Mutations in a minibinder against prophage PssSM-01

The target was prophage PssSM-01, from Pseudomonas.

Target sequence: MNTAKPQHQDYRAAMQAAAFAYLERHQAEHLADEQSLFSRAVQHLHLALDVPKSLAENLVAKAYGELRSADCRMHLDISTSTGHTAVITDPASGLTFAVPVALIVRHLIANPARRTLRQVG

Starting binder sequence: SSIEEAKEYKKISLELVSIIRKYLKENGIEDSEIIKELDSIEKILKSKNFSEKPALEAKVIYFQLIYIMLKLIFGPGSFNFVLSKN

Computed backbone of the complex, before any changes:
Amino acid sequence: MNTAKPQHQDYRAAMQAAAFAYLERHQAEHLADEQSLFSRAVQHLHLALDVPKSLAENLVAKAYGELRSADCRMHLDISTSTGHTAVITDPASGLTFAVPVALIVRHLIANPARRTLRQVG
Amino acid sequence: SSIEEAKEYKKISLELVSIIRKYLKENGIEDSEIIKELDSIEKILKSKNFSEKPALEAKVIYFQLIYIMLKLIFGPGSFNFVLSKN
């Protein structure tokens, strides 16, 4: 930290916590409309808290992942992933894996219930 | 463009919904939470204005489906969403 203002990092952390709190508070609500919880959280940050919209989208996406995977050890990194490749990071080691989505699909369907029926050796 | 990206994520997301539903049915998995998640996601994907969503939102929805697949493979709590790896 040299000349950068600390307020920008404190601001992002505070707004990400606000996004998390909003998602946590509203995750069980059923609404009749088709507006997603994601969209409502982004609108809350953008309209109520004056967060720039692109930043609000980023912070809500991070908070959404944290809320749904609180005990998860591996990170599914949305920003570096594509529709064909899931980027998975082990936060403890910092190792990153580029896993083809096709491989995830194949592993799911091939024989998930038959893992106990596979022959060993 | 953003609209084209949202359309692509819709297409591949609907493909994943179909795959996951078939898997659940074939394996007799009756996890009501996962089924509710899929129903909600599919409703959003099939909405008439989905292509007008920000590309990042469409991507997040797609990766919710990837997360469901990983949860089915490795168990709950094995993965977390992050926007960036750092």

All structures and effects on binding were computed, and none was measured.

Candidate 1. F81L changed a residue on the binder's strand that lay against target Y64, R68, L76 and I78. The calculation favored it, and it became the baseline. The binder shifted: L81 kept only target L76 and I78, binder V60 reached target I78, and the second helix lost contacts with target S36 and R68. The smaller side chain may have let the binder settle better against the target's strand.

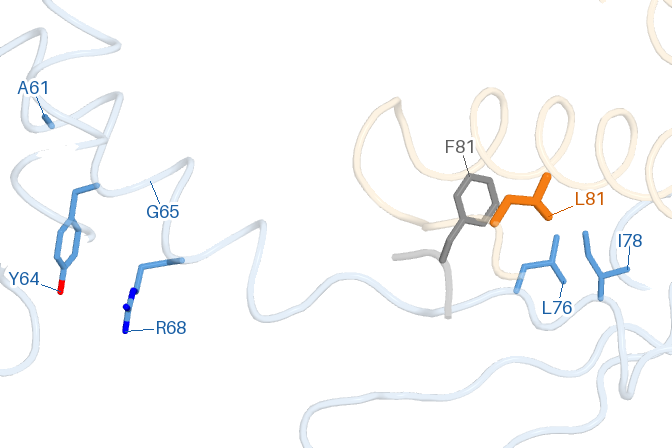
F81L beside target Y64, R68, L76 and I78, with the old side chain gray, the new one orange and target residues blue. These views use one predicted model apiece and draw its polar contacts as dashes; some don't hold up in repeat predictions, and the text doesn't count them.

Candidate 2. Y9T+N27Q+L72Y altered two fringe positions, Y9 near target T82 and G83 and N27 near target R114 and R118, along with L72, which rested on target L108. It came out behind in the prediction. Y72 only grazed target L108 and N111, and binder I19 lost target V105. Weaker hydrophobic packing may have outweighed a new salt bridge from binder K71 to target E24, though no mutation was isolated.

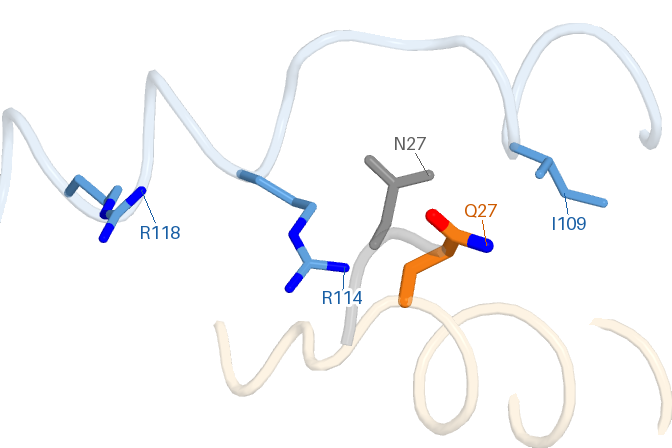
N27Q with target I109, R114 and R118.

Candidate 3. In L16V+Y23R+F79Y, the original L16 skimmed target V105, Y23 touched target L108 and hydrogen-bonded to target N111, and F79 sat against target M74 and I88. This was a poorer predicted binder. The pose moved, V16 had no stable contact, and R23 met target L108 and I109 without the hydrogen bond, while Y79 kept the same partners. Added polarity beside hydrophobic target residues was one possible cost.

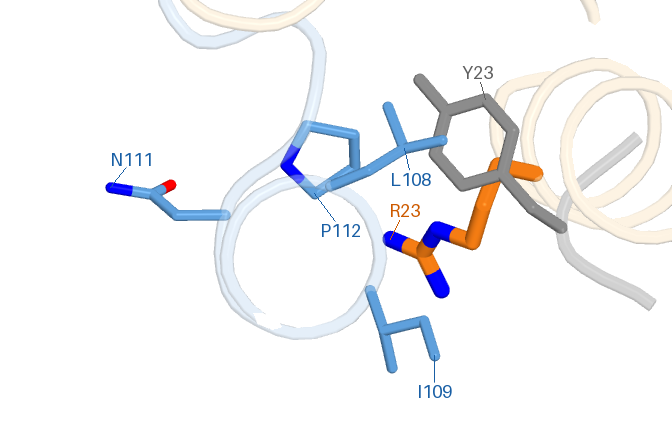
Y23R with target L108, I109, N111 and P112.

Candidate 4. I66M lengthened a side chain on the binder's third helix that contacted target L76 and V101. The predicted effect was negative. Methionine reached target I104 as well, but binder F63 lost target A86, suggesting that the extra length disturbed neighboring packing.

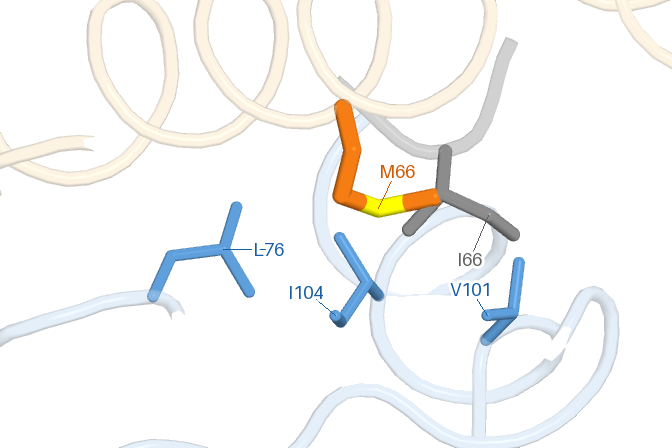
I66M among target L76, V101 and I104.

Candidate 5. I66V+S78K+N80R shortened the residue facing target L76 and V101 and replaced two whose backbones bonded to target M74. N80 also bonded to target R73 and L76 and touched target H75. The candidate came out ahead in the prediction, and all three mutations joined F81L in the baseline. V66 touched only target L76, the backbone pairing held, and binder L83 and S84 gained contacts with target S79. R80 lay near the like-charged target R73, hardly an obvious benefit. A compact residue at 66 may have eased the fit, but the contributions could not be separated.

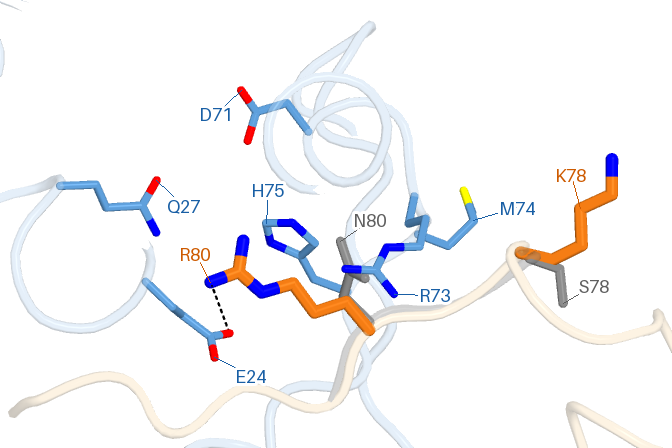
N80R and S78K near target D71, R73, M74 and H75, with the old binder overlaid on the new pose.

Candidate 6. L16M+Y23F+F63Y changed L16, at the edge of target V105, Y23, against target L108, and F63, nestled among target L76, I78, S81, T82 and A86. The prediction was essentially unchanged, and the baseline stayed. F23 still met target L108, so the tyrosine hydroxyl seemed dispensable. Y63 added hydrogen bonds to the backbone of target T82 and T85, which perhaps only repaid the cost of taking its hydroxyl out of water.

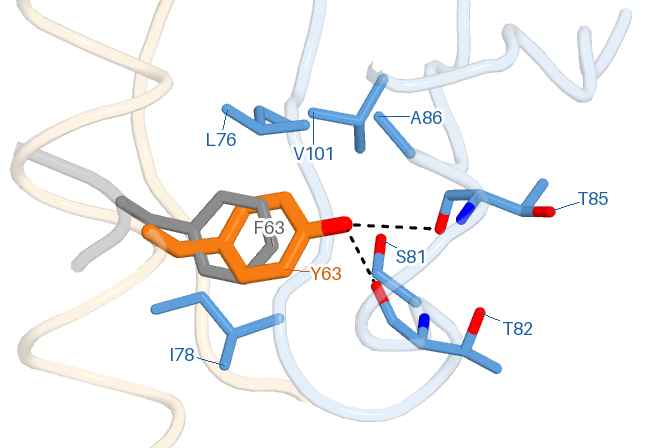
F63Y among target L76, I78, S81, T82, T85 and A86.

Candidate 7. N27W put a large ring on the binder's first helix, where asparagine had a backbone hydrogen bond with target R118. The calculation showed no real preference, so the mutation was not kept. W27 leaned on target R115 instead, and binder I19 lost target I109, apparently an even trade.

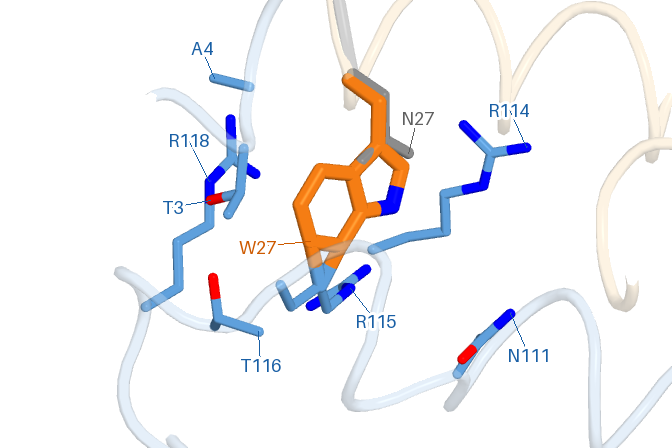
N27W near target R114, R115 and R118, with the old binder overlaid on the new pose.

Candidate 8. Y9F+N27G+K78V replaced Y9, which brushed target T82 and G83, N27, bonded to target R118, and K78, paired through its backbone with target M74. It finished level with the baseline in the prediction and was set aside. G27 made no lasting contact, while V78 preserved the backbone bond. None of the three original side chains appeared essential.

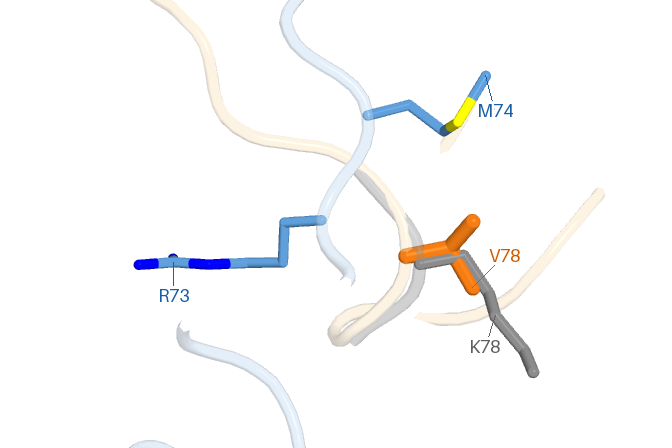
K78V beside target R73 and M74.

Candidate 9. Y62P+K78R+L83F involved Y62, which lay on target G83 and hydrogen-bonded to its backbone, K78, paired with target M74, and L83, against target I78 and S79. The calculation strongly disfavored it. P62 lost steady contact with the target, R78 kept its backbone bond, and F83 touched target L31 and I78. Proline was the likeliest culprit, since it removed the tyrosine's contacts and tends to disrupt helices, but it was not tested alone.

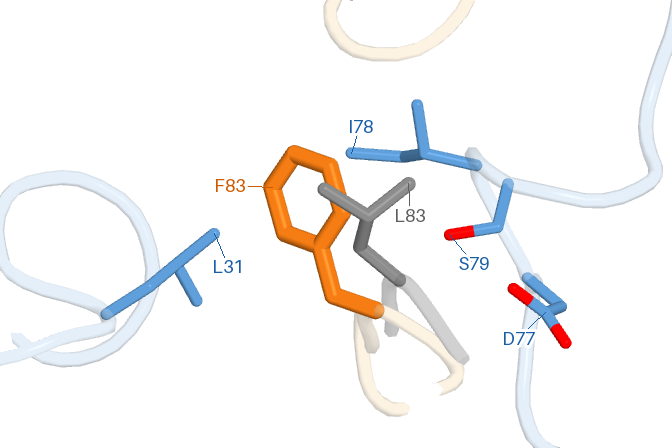
L83F near target L31, D77, I78 and S79, with the old binder overlaid on the new pose.

Candidate 10. Y62K+M69V+F79S changed Y62 at target G83, M69 on target I104, V105 and L108, and F79 on target M74 and I88. The combination was expected to reduce affinity sharply. No reliable pose emerged, so new contacts could not be read. Removing hydrophobic bulk from three patches at once probably left too little to seat the binder.

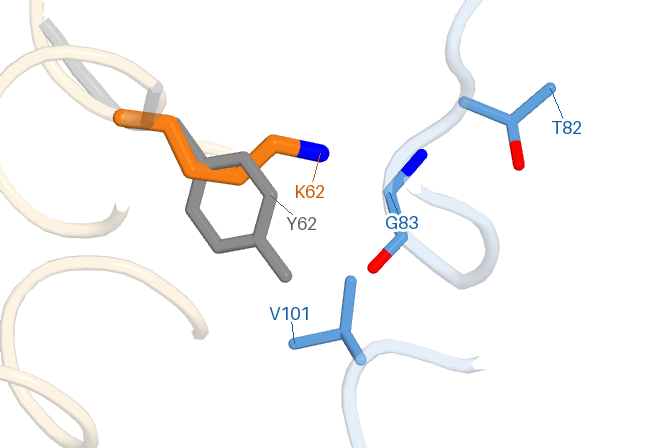
Y62K overlaid on the baseline pose, near target T82, G83 and V101.

Candidate 11. K78R alone exchanged one positive residue for another in the binder loop whose backbone bonded to target M74. The predicted effect was neutral, and lysine stayed. The bond persisted, as expected for a main-chain contact, and the result made K78R an unlikely cause of the drop in candidate 9.

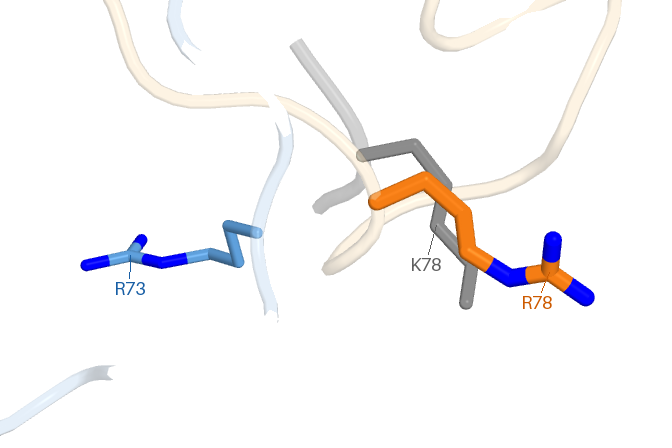
K78R beside target R73.

Candidate 12. L83I changed the branching of a residue just past the binder's strand that touched target I78 and S79. It was neither a better nor a poorer predicted binder and was not adopted. I83 retained target I78 but not S79, and binder I19 lost target I109. Either aliphatic side chain seemed adequate here.

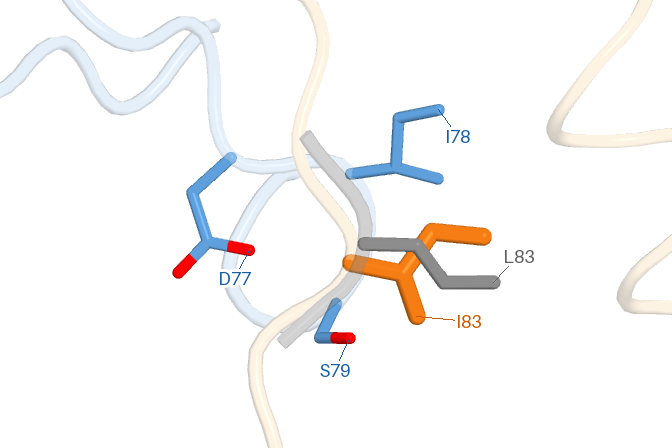
L83I near target D77, I78 and S79, with the old binder overlaid on the new pose.

Candidate 13. K78M removed the charge from the binder residue paired with target M74. Expected affinity was about the same, leaving the baseline in place. The pose shifted, but the backbone bond survived, arguing that the charge introduced by S78K had mattered little in candidate 5.

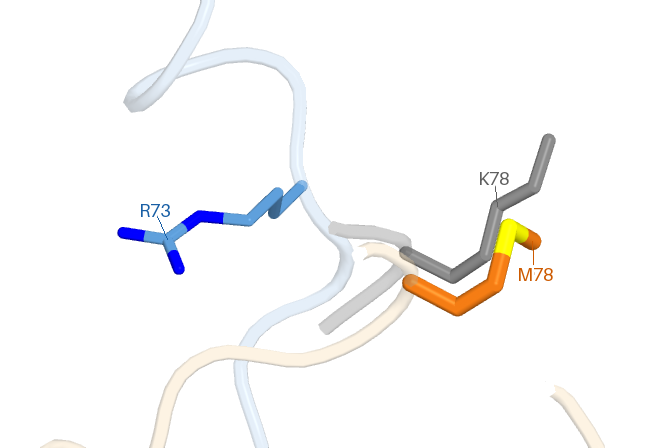
K78M beside target R73.

Candidate 14. V66R placed a long, charged side chain where valine touched target L76. It came out far behind in the prediction, and the binder could not be placed with confidence. Arginine probably fitted neither the space nor the nonpolar surroundings, consistent with the poorer showing of the long methionine here.

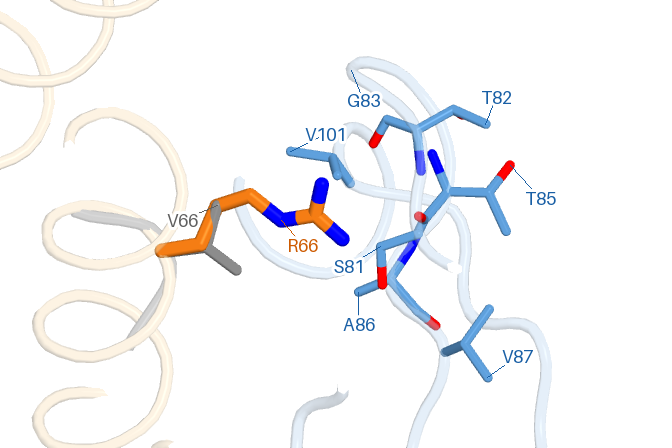
V66R overlaid on the baseline pose, near target S81, T85, A86 and V101.

Candidate 15. K59W+G77Y+V82N replaced K59, which touched target I78 and hydrogen-bonded to the backbone of target I78 and S81, and G77, which grazed target R73. The third residue, V82, lay on target H75 and D77 and paired with target L76 and I78. The predicted effect was strongly negative, with no dependable pose. Losing the lysine's bonds or valine's preference for strands could explain it, as could crowding at the former glycine.

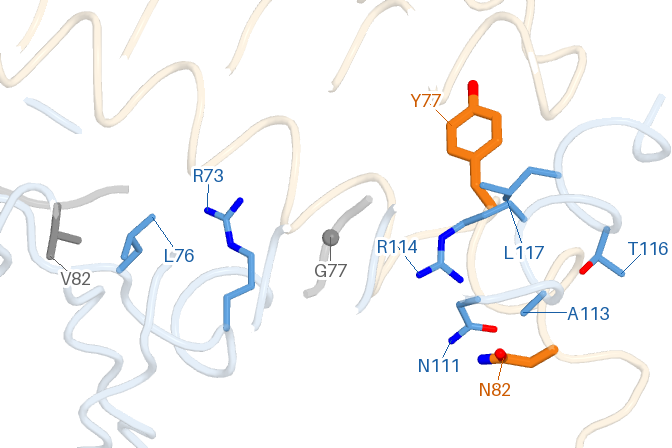
V82N and G77Y overlaid on the baseline pose, with target R73, L76, N111 and R114.

Candidate 16. K59I+F79W+L83H changed K59, bonded to target I78 and S81, F79, against target M74 and I88, and L83, against target I78 and S79. It was a much poorer predicted binder, and its placement was too uncertain to assign contacts. Isoleucine could not supply the lysine's hydrogen bonds, and the new rings may have fitted badly, but the cause remained unresolved.

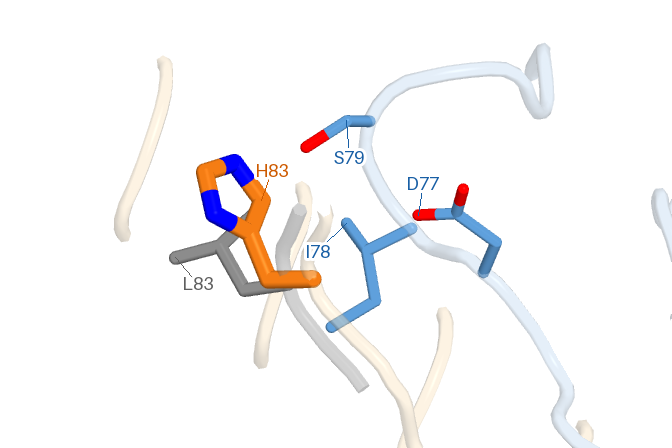
L83H overlaid on the baseline pose, near target D77, I78 and S79.

The best design was candidate 5, carrying I66V+S78K+N80R+F81L. It was a far better predicted binder than the start, and its interface was modelled with confidence.

Final binder sequence: SSIEEAKEYKKISLELVSIIRKYLKENGIEDSEIIKELDSIEKILKSKNFSEKPALEAKVIYFQLVYIMLKLIFGPGKFRLVLSKN

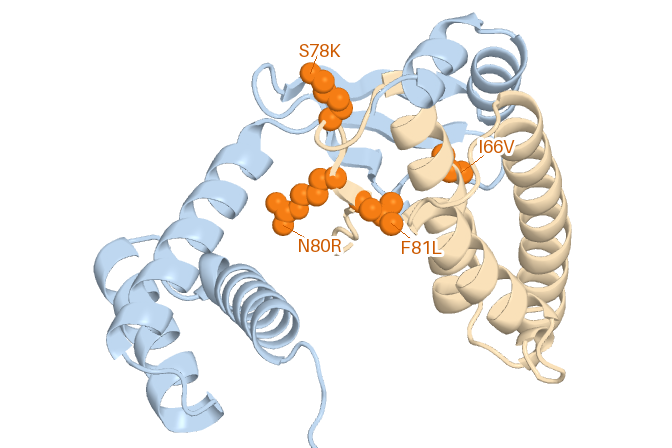
The final complex, with the target pale blue, the binder pale orange and side chains that differ from the start as orange spheres.

The predictions favored a binder whose residues 78, 80 and 82 paired through the backbone with target M74, L76 and I78, with hydrophobic packing alongside. Binder position 81 did better with leucine than phenylalanine, the only gain traced to a single mutation, and position 66 suited a compact aliphatic residue. An aromatic ring at binder 63 filled the site around target L76, I78 and A86, while binder I19, Y23, M69, L70, L72 and I73 covered the hydrophobic helix face at target I104, V105 and L108.

The calculations also supported keeping binder K59 and Y62 for their hydrogen bonds to the target backbone, and F79 and V82 for packing along the strand, although these were changed only in combinations. Binder positions 27 and 78 tolerated varied side chains, and 83 accepted leucine or isoleucine. Long or charged residues at 66 were disfavored, as were combinations that put proline in the third helix or stripped several hydrophobic contacts at once.